# Reading a nanobody interface on Hfq

Target, the bacterial RNA-binding protein Hfq: MQDPFLNTLRREKVPVTVFLVNGIKLQGVITSFDNYCLLLKNSVTQLVFKHAISTVMPSRNIHTGDEHHRDERPAPRSESSAPKDKE

Starting nanobody (VHH): QVQLVESGGGLVQAGGSLKVSCAASGRSSSDYVMAWFRQAPGKEREFVSGIVGDSLTYYADSVKGRFTISRDNTKNTVSLQMDSLKPEDTAVYYCAAAPRREMQIDDPNSYDYWGQGTQVTVSS

## The site

The site spans target S32 to A52 and consists mostly of strands and loops. In the nanobody's CDR2, V52 rests against target L47, L56 covers a patch around target F33, C37 and L39, and Y58 hydrogen-bonds to target K41 and T45. CDR3 runs alongside target V44 to F49, with M103 and I105 pairing backbone to backbone with target L47 and T45.

Every structure and every gain, loss or neutral effect here is a computational estimate, not a measurement. Numbering runs sequentially along each chain, with no antibody scheme. Residues belong to the nanobody unless marked as the target's. Each candidate is built on and compared with the parent sequence, the best design up to that point.

## The CDR3 strand and the CDR2 patch

What happens with R101K and I105F in CDR3?

Prediction: The candidate is predicted to bind far worse. R101 only grazes target L47 and F49, whereas I105 lies against target L39 and T45. A rigid phenyl ring may not fit there, but the new complex cannot be modelled reliably.

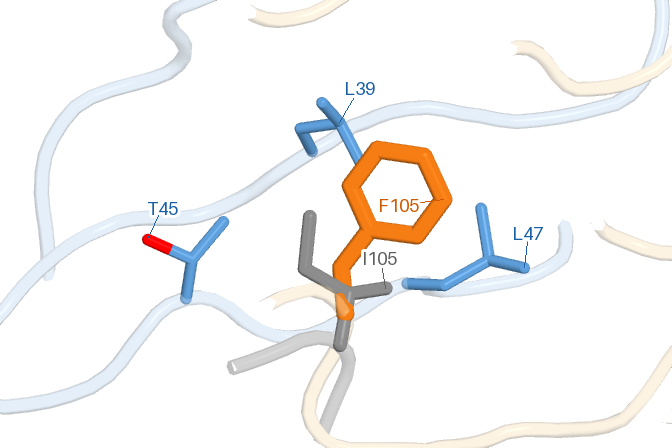
I105F near target L39, T45 and L47, with the old side chain gray, the new one orange and target residues blue. These views use one predicted model apiece and draw its polar contacts as dashes; the discussion ignores those that don't recur across predictions.

How do V52M, M103Y and D106Y fare together?

Prediction: Computed affinity falls sharply, and no trustworthy binding position emerges. V52 and M103 both touch target L47 in the parent, and D106 hydrogen-bonds to the backbone of target T45. All the replacements are larger, so crowding is plausible.

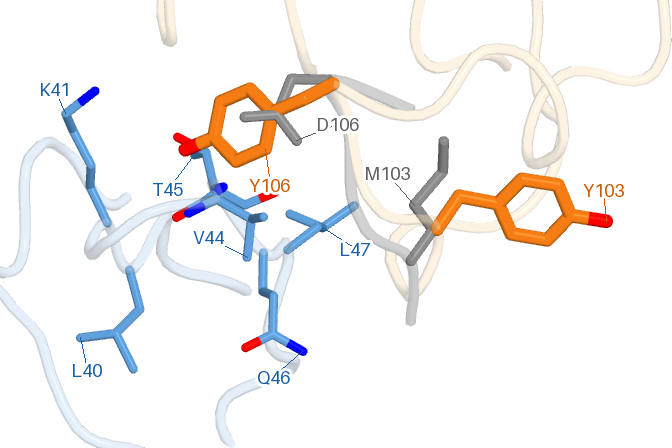
M103Y and D106Y, laid onto the parent's pose, near target V44, T45, Q46 and L47.

What follows from L56N in CDR2 with D106L in CDR3?

Prediction: Binding is predicted to be much worse, with no dependable placement. Asparagine brings a polar amide to the partly hydrophobic patch around target F33 and L39, while leucine cannot make aspartate's side-chain hydrogen bonds. Either could be responsible.

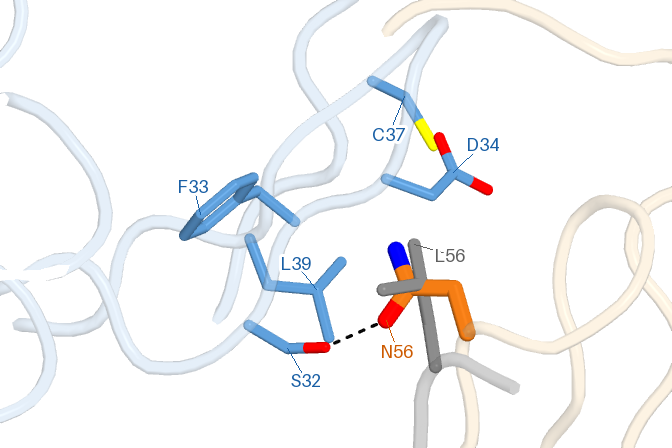
L56N beside target S32, F33, D34, C37 and L39.

What is the effect of L56V with Q104V?

Prediction: Predicted affinity rises, and this candidate becomes the parent sequence. V56 gives up target S32 but still covers target F33, D34, C37 and L39. V104 meets target V44, as glutamine did. Valine is nonpolar and favors extended backbones, which may suit the CDR3 strand, though the two changes cannot be separated.

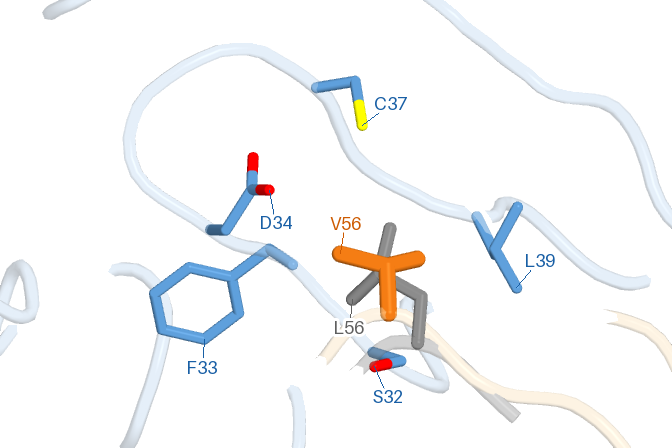
L56V beside target S32, F33, D34, C37 and L39.

How does the parent respond to Y58V and D106Y?

Prediction: It is expected to bind far worse, and its position becomes uncertain. Valine cannot reproduce the hydrogen bonds from Y58 to target K41 and T45. Tyrosine also puts a bulky ring where the compact D106 bonds to target T45.

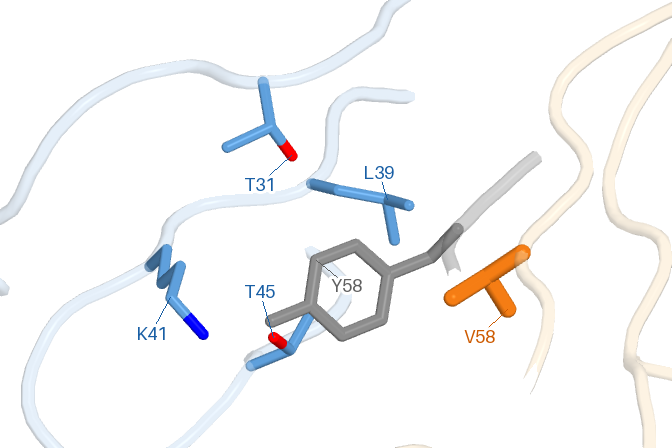
Y58V near target L39, K41 and T45.

What do R100W, E102W and I105S do to CDR3?

Prediction: Modelled affinity drops steeply, leaving no reliable complex. R100 merely brushes target F49, but E102 lies against target V48 and F49 and bonds to the latter's backbone. The tryptophans add considerable bulk, while serine removes most of the hydrocarbon that I105 sets against target L39.

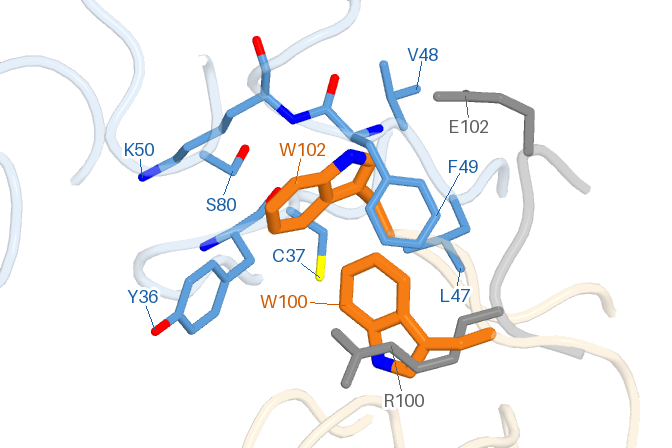
E102W and R100W, laid onto the parent's pose, near target L47, V48, F49 and K50.

## Around target T45, L47 and F49

How does a candidate with T57V, Y58H and E102M compare?

Prediction: It is predicted to bind better, and all three changes carry forward. M102 loses glutamate's hydrogen bond to target F49 but touches target L20 as well as V48 and F49. A flexible, uncharged chain plausibly suits these hydrophobic neighbors. H58 keeps the hydrogen bond to target T45 while releasing target K41, and V57, like threonine, only skims target S32 and L39.

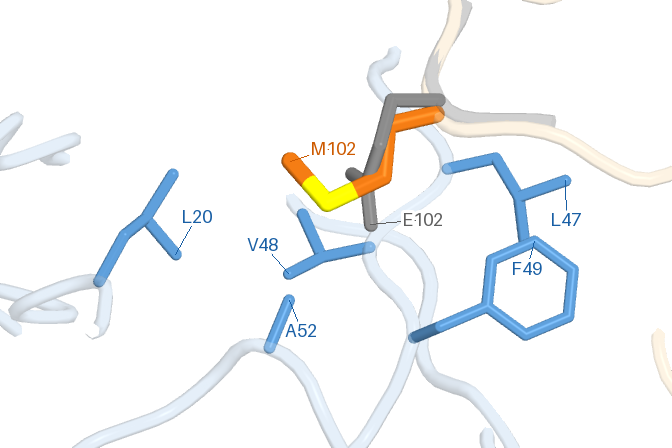
E102M among target L20, L47, V48, F49 and A52.

What comes of V52H and V57T in CDR2?

Prediction: Predicted affinity falls a long way. H52 reaches target C37 and F49 in addition to L47, while position 57 stays peripheral. Since threonine occupies 57 in earlier parents, the likelier problem is a polar ring among nonpolar groups. Extra contacts need not be favorable ones.

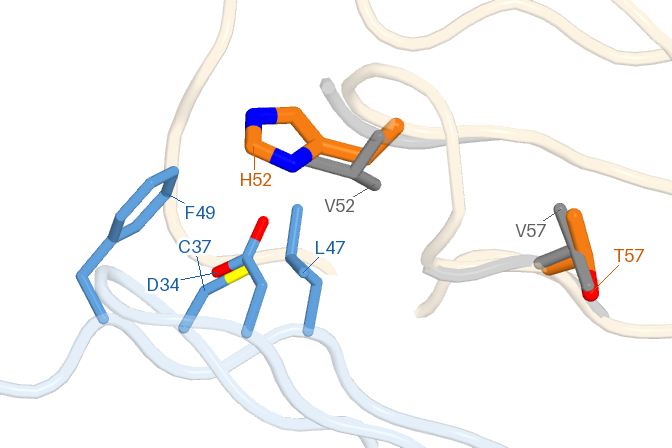
V52H and V57T, with target D34, C37, L47 and F49.

Where do M103A and V104L leave the design?

Prediction: The result is far worse predicted binding. A103 retains the backbone hydrogen bond to target L47 but no longer nestles against it. L104 touches target Q46 as well as V44. Lost packing or leucine's different shape could be the cost.

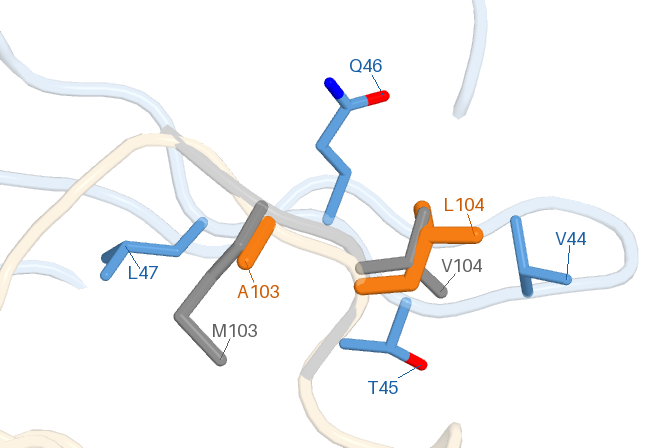
V104L and M103A along target V44, T45, Q46 and L47.

What happens when V56L accompanies M103P?

Prediction: Computed affinity is much lower. L56 trades target D34 for S32, P103 keeps its contact and backbone bond with target L47, and M102 gains target L47 and A52. These contacts do not explain the loss, although proline restricts the backbone and lacks an amide hydrogen for strand pairing.

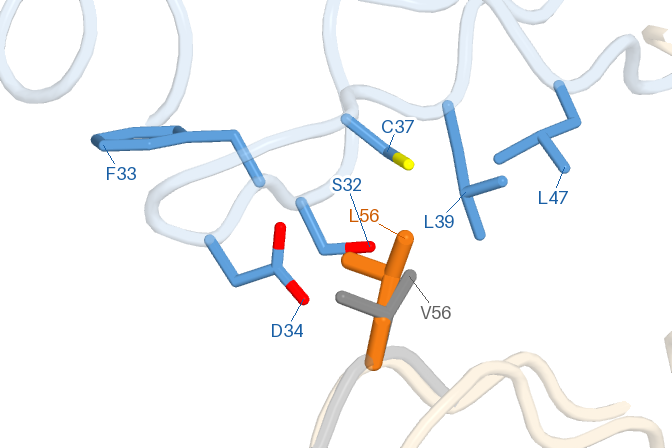
V56L, with the old binder laid onto the new pose, near target S32, F33, C37 and L39.

How do M102I and I105W perform?

Prediction: The candidate is predicted to bind far worse and cannot be placed with confidence. Isoleucine is less pliable than methionine against target L20, V48 and F49, and tryptophan needs much more room beside target L39 and T45. Both remain hydrophobic, suggesting that shape matters too.

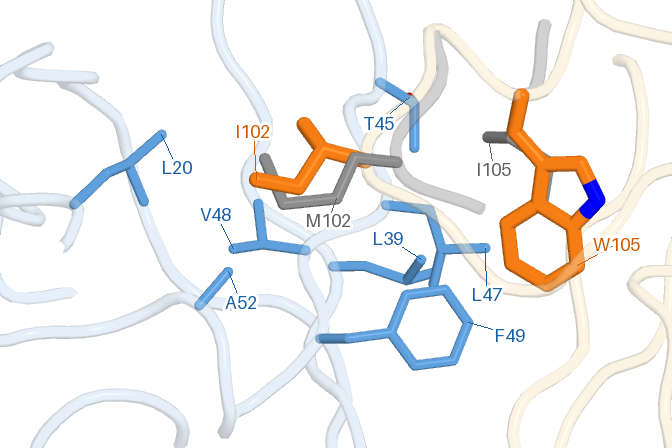
M102I and I105W, with target L20, L39, T45, L47, V48 and F49.

## The flanks near target S32, K41 and F49

What is the outcome of H58D with R100L?

Prediction: Predicted affinity rises, making this the parent sequence. D58 preserves the contact and hydrogen bond with target T45, and L100, like arginine, hardly meets target F49. Elsewhere, V56 gains target S32, V57 forms a backbone hydrogen bond to it, and M102 gains target L47. The benefit may come from this closer fit, or from a more negative charge near target K41.

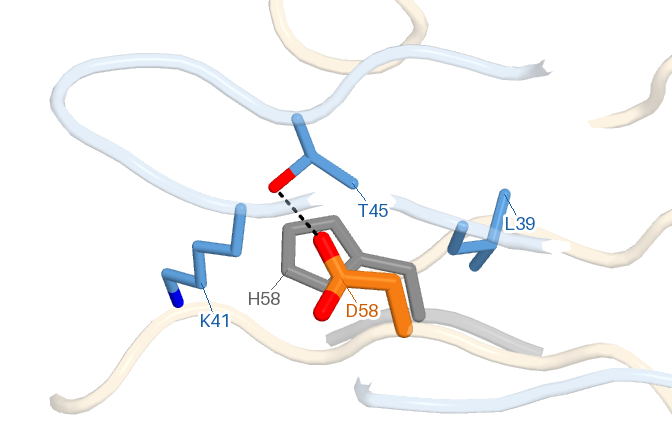
H58D near target L39, K41 and T45.

What do S55E, L100W and R101V bring?

Prediction: The nanobody is expected to bind worse. W100 now leans on target F49, but D58 loses its packing against target T45. Positions 55 and 101 remain at the margins. E55 may also be unwelcome near the similarly charged target D34.

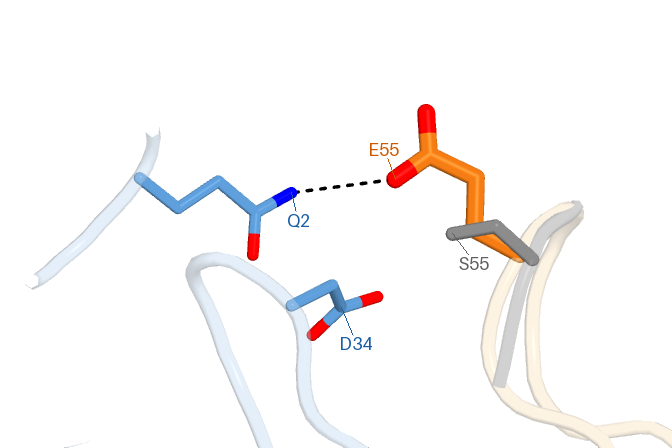
S55E with target Q2 and D34.

How does the pair M102W and V104N fare?

Prediction: Modelled affinity falls. W102 leaves methionine's place against target L47, V48, F49 and A52, instead touching target L20, I24 and L26 and hydrogen-bonding to target Q46. The ring may be too large for the original spot. N104 still meets target V44, now with a polar group, and D58 loses its packing against target T45.

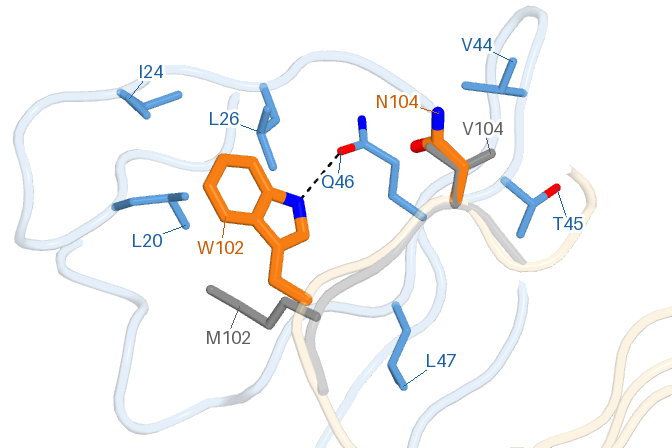
M102W and V104N, with target L20, I24, L26, V44 and Q46.

What results from D58R and D106N?

Prediction: Binding is predicted to be far worse. R58 still hydrogen-bonds to target T45 but brings a positive charge close to target K41, which probably repels it. N106 keeps its bond to the backbone of target T45 and its contact with target V44, yet no longer sits snugly against that threonine.

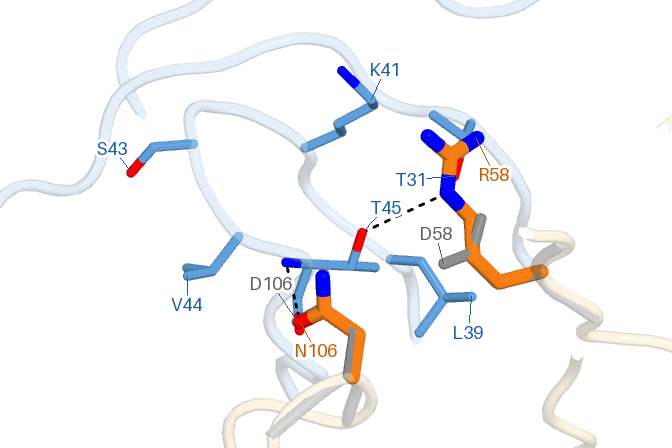
D58R and D106N near target K41, V44 and T45.

What is the effect of V56L with M103D?

Prediction: Computed affinity declines. L56 adds target L38, but V57 loses its backbone hydrogen bond to target S32, perhaps because the longer side chain shifts CDR2. D103 keeps the backbone bond to target L47 while placing a charge near that hydrophobic residue.

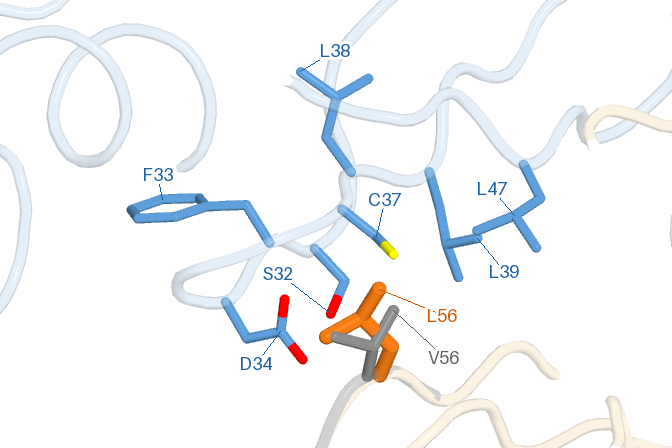
V56L beside target S32, F33, D34, C37, L38 and L39.

How do V56L, D58A and V104N work in combination?

Prediction: This candidate is predicted to bind worse. L56 exchanges target S32 for L38, and the bond from V57 to target S32 again disappears. A58 loses the hydrogen bond to target T45 and scarcely reaches it. N104 leaves target V44 to bond with target Q46, which apparently does not compensate.

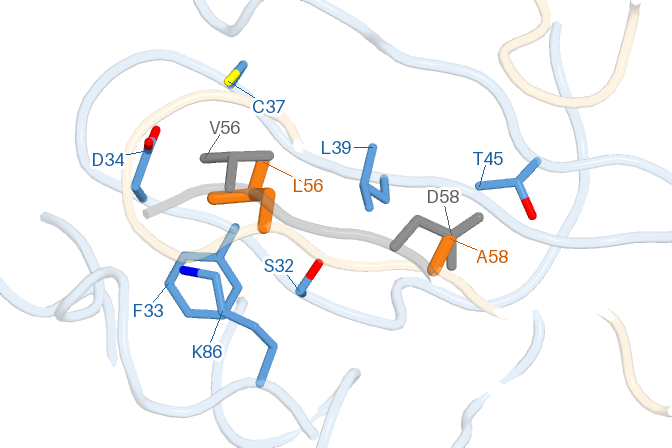
V56L and D58A, with target S32, F33, C37, L39 and T45.

What happens with S55A, V56D and L100R?

Prediction: Predicted affinity falls heavily, and no credible arrangement is found. Positions 55 and 100 are peripheral in the parent, and arginine occupies 100 in earlier parents. V56D is therefore the likeliest cause, since it would put a negative charge against target F33, L39 and the acidic D34.

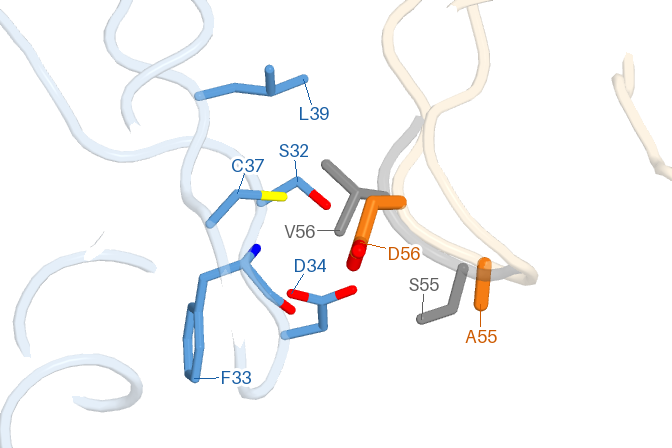
V56D and S55A, laid onto the parent's pose, near target S32, F33, D34, C37 and L39.

## The assembled interface

The best design overall is the candidate that introduces H58D and R100L: QVQLVESGGGLVQAGGSLKVSCAASGRSSSDYVMAWFRQAPGKEREFVSGIVGDSVVDYADSVKGRFTISRDNTKNTVSLQMDSLKPEDTAVYYCAAAPLRMMVIDDPNSYDYWGQGTQVTVSS

It differs from the start by L56V, T57V, Y58D, R100L, E102M and Q104V, and is predicted to bind far better, with a confidently modelled interface. The framework also takes part: D61 forms a salt bridge with target K41, although the like-charged K64 lies nearby.

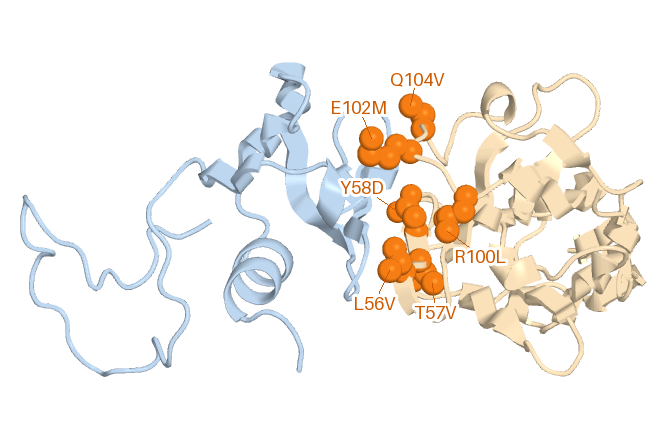
The final complex, with the target pale blue, the binder pale orange and side chains that differ from the start as orange spheres.

## What Hfq wants from a binder

Because the changes come in groups, preferences at single positions are inferences. In CDR3, the predictions favor backbone pairing from M103 and I105 to target L47 and T45, supported by D106. Every candidate that replaces one of these three has lower predicted affinity. They also favor flexible, hydrophobic methionine at 102 against target L47, V48, F49 and A52, and compact valine at 104 against target V44.

In CDR2, they favor valine at 52 beside target L47, valine at 56 on the patch around target F33 and L39, and a backbone bond from 57 to target S32. Position 58 does best with aspartate, which hydrogen-bonds to target T45 without bringing positive charge toward target K41.

The predictions argue against bulky rings at 52, 102, 105 and 106, polar or charged groups at 56, and arginine at 58. Added contacts alone are a poor guide: the favored side chains match the shape and charge of the site while leaving its backbone hydrogen bonds intact.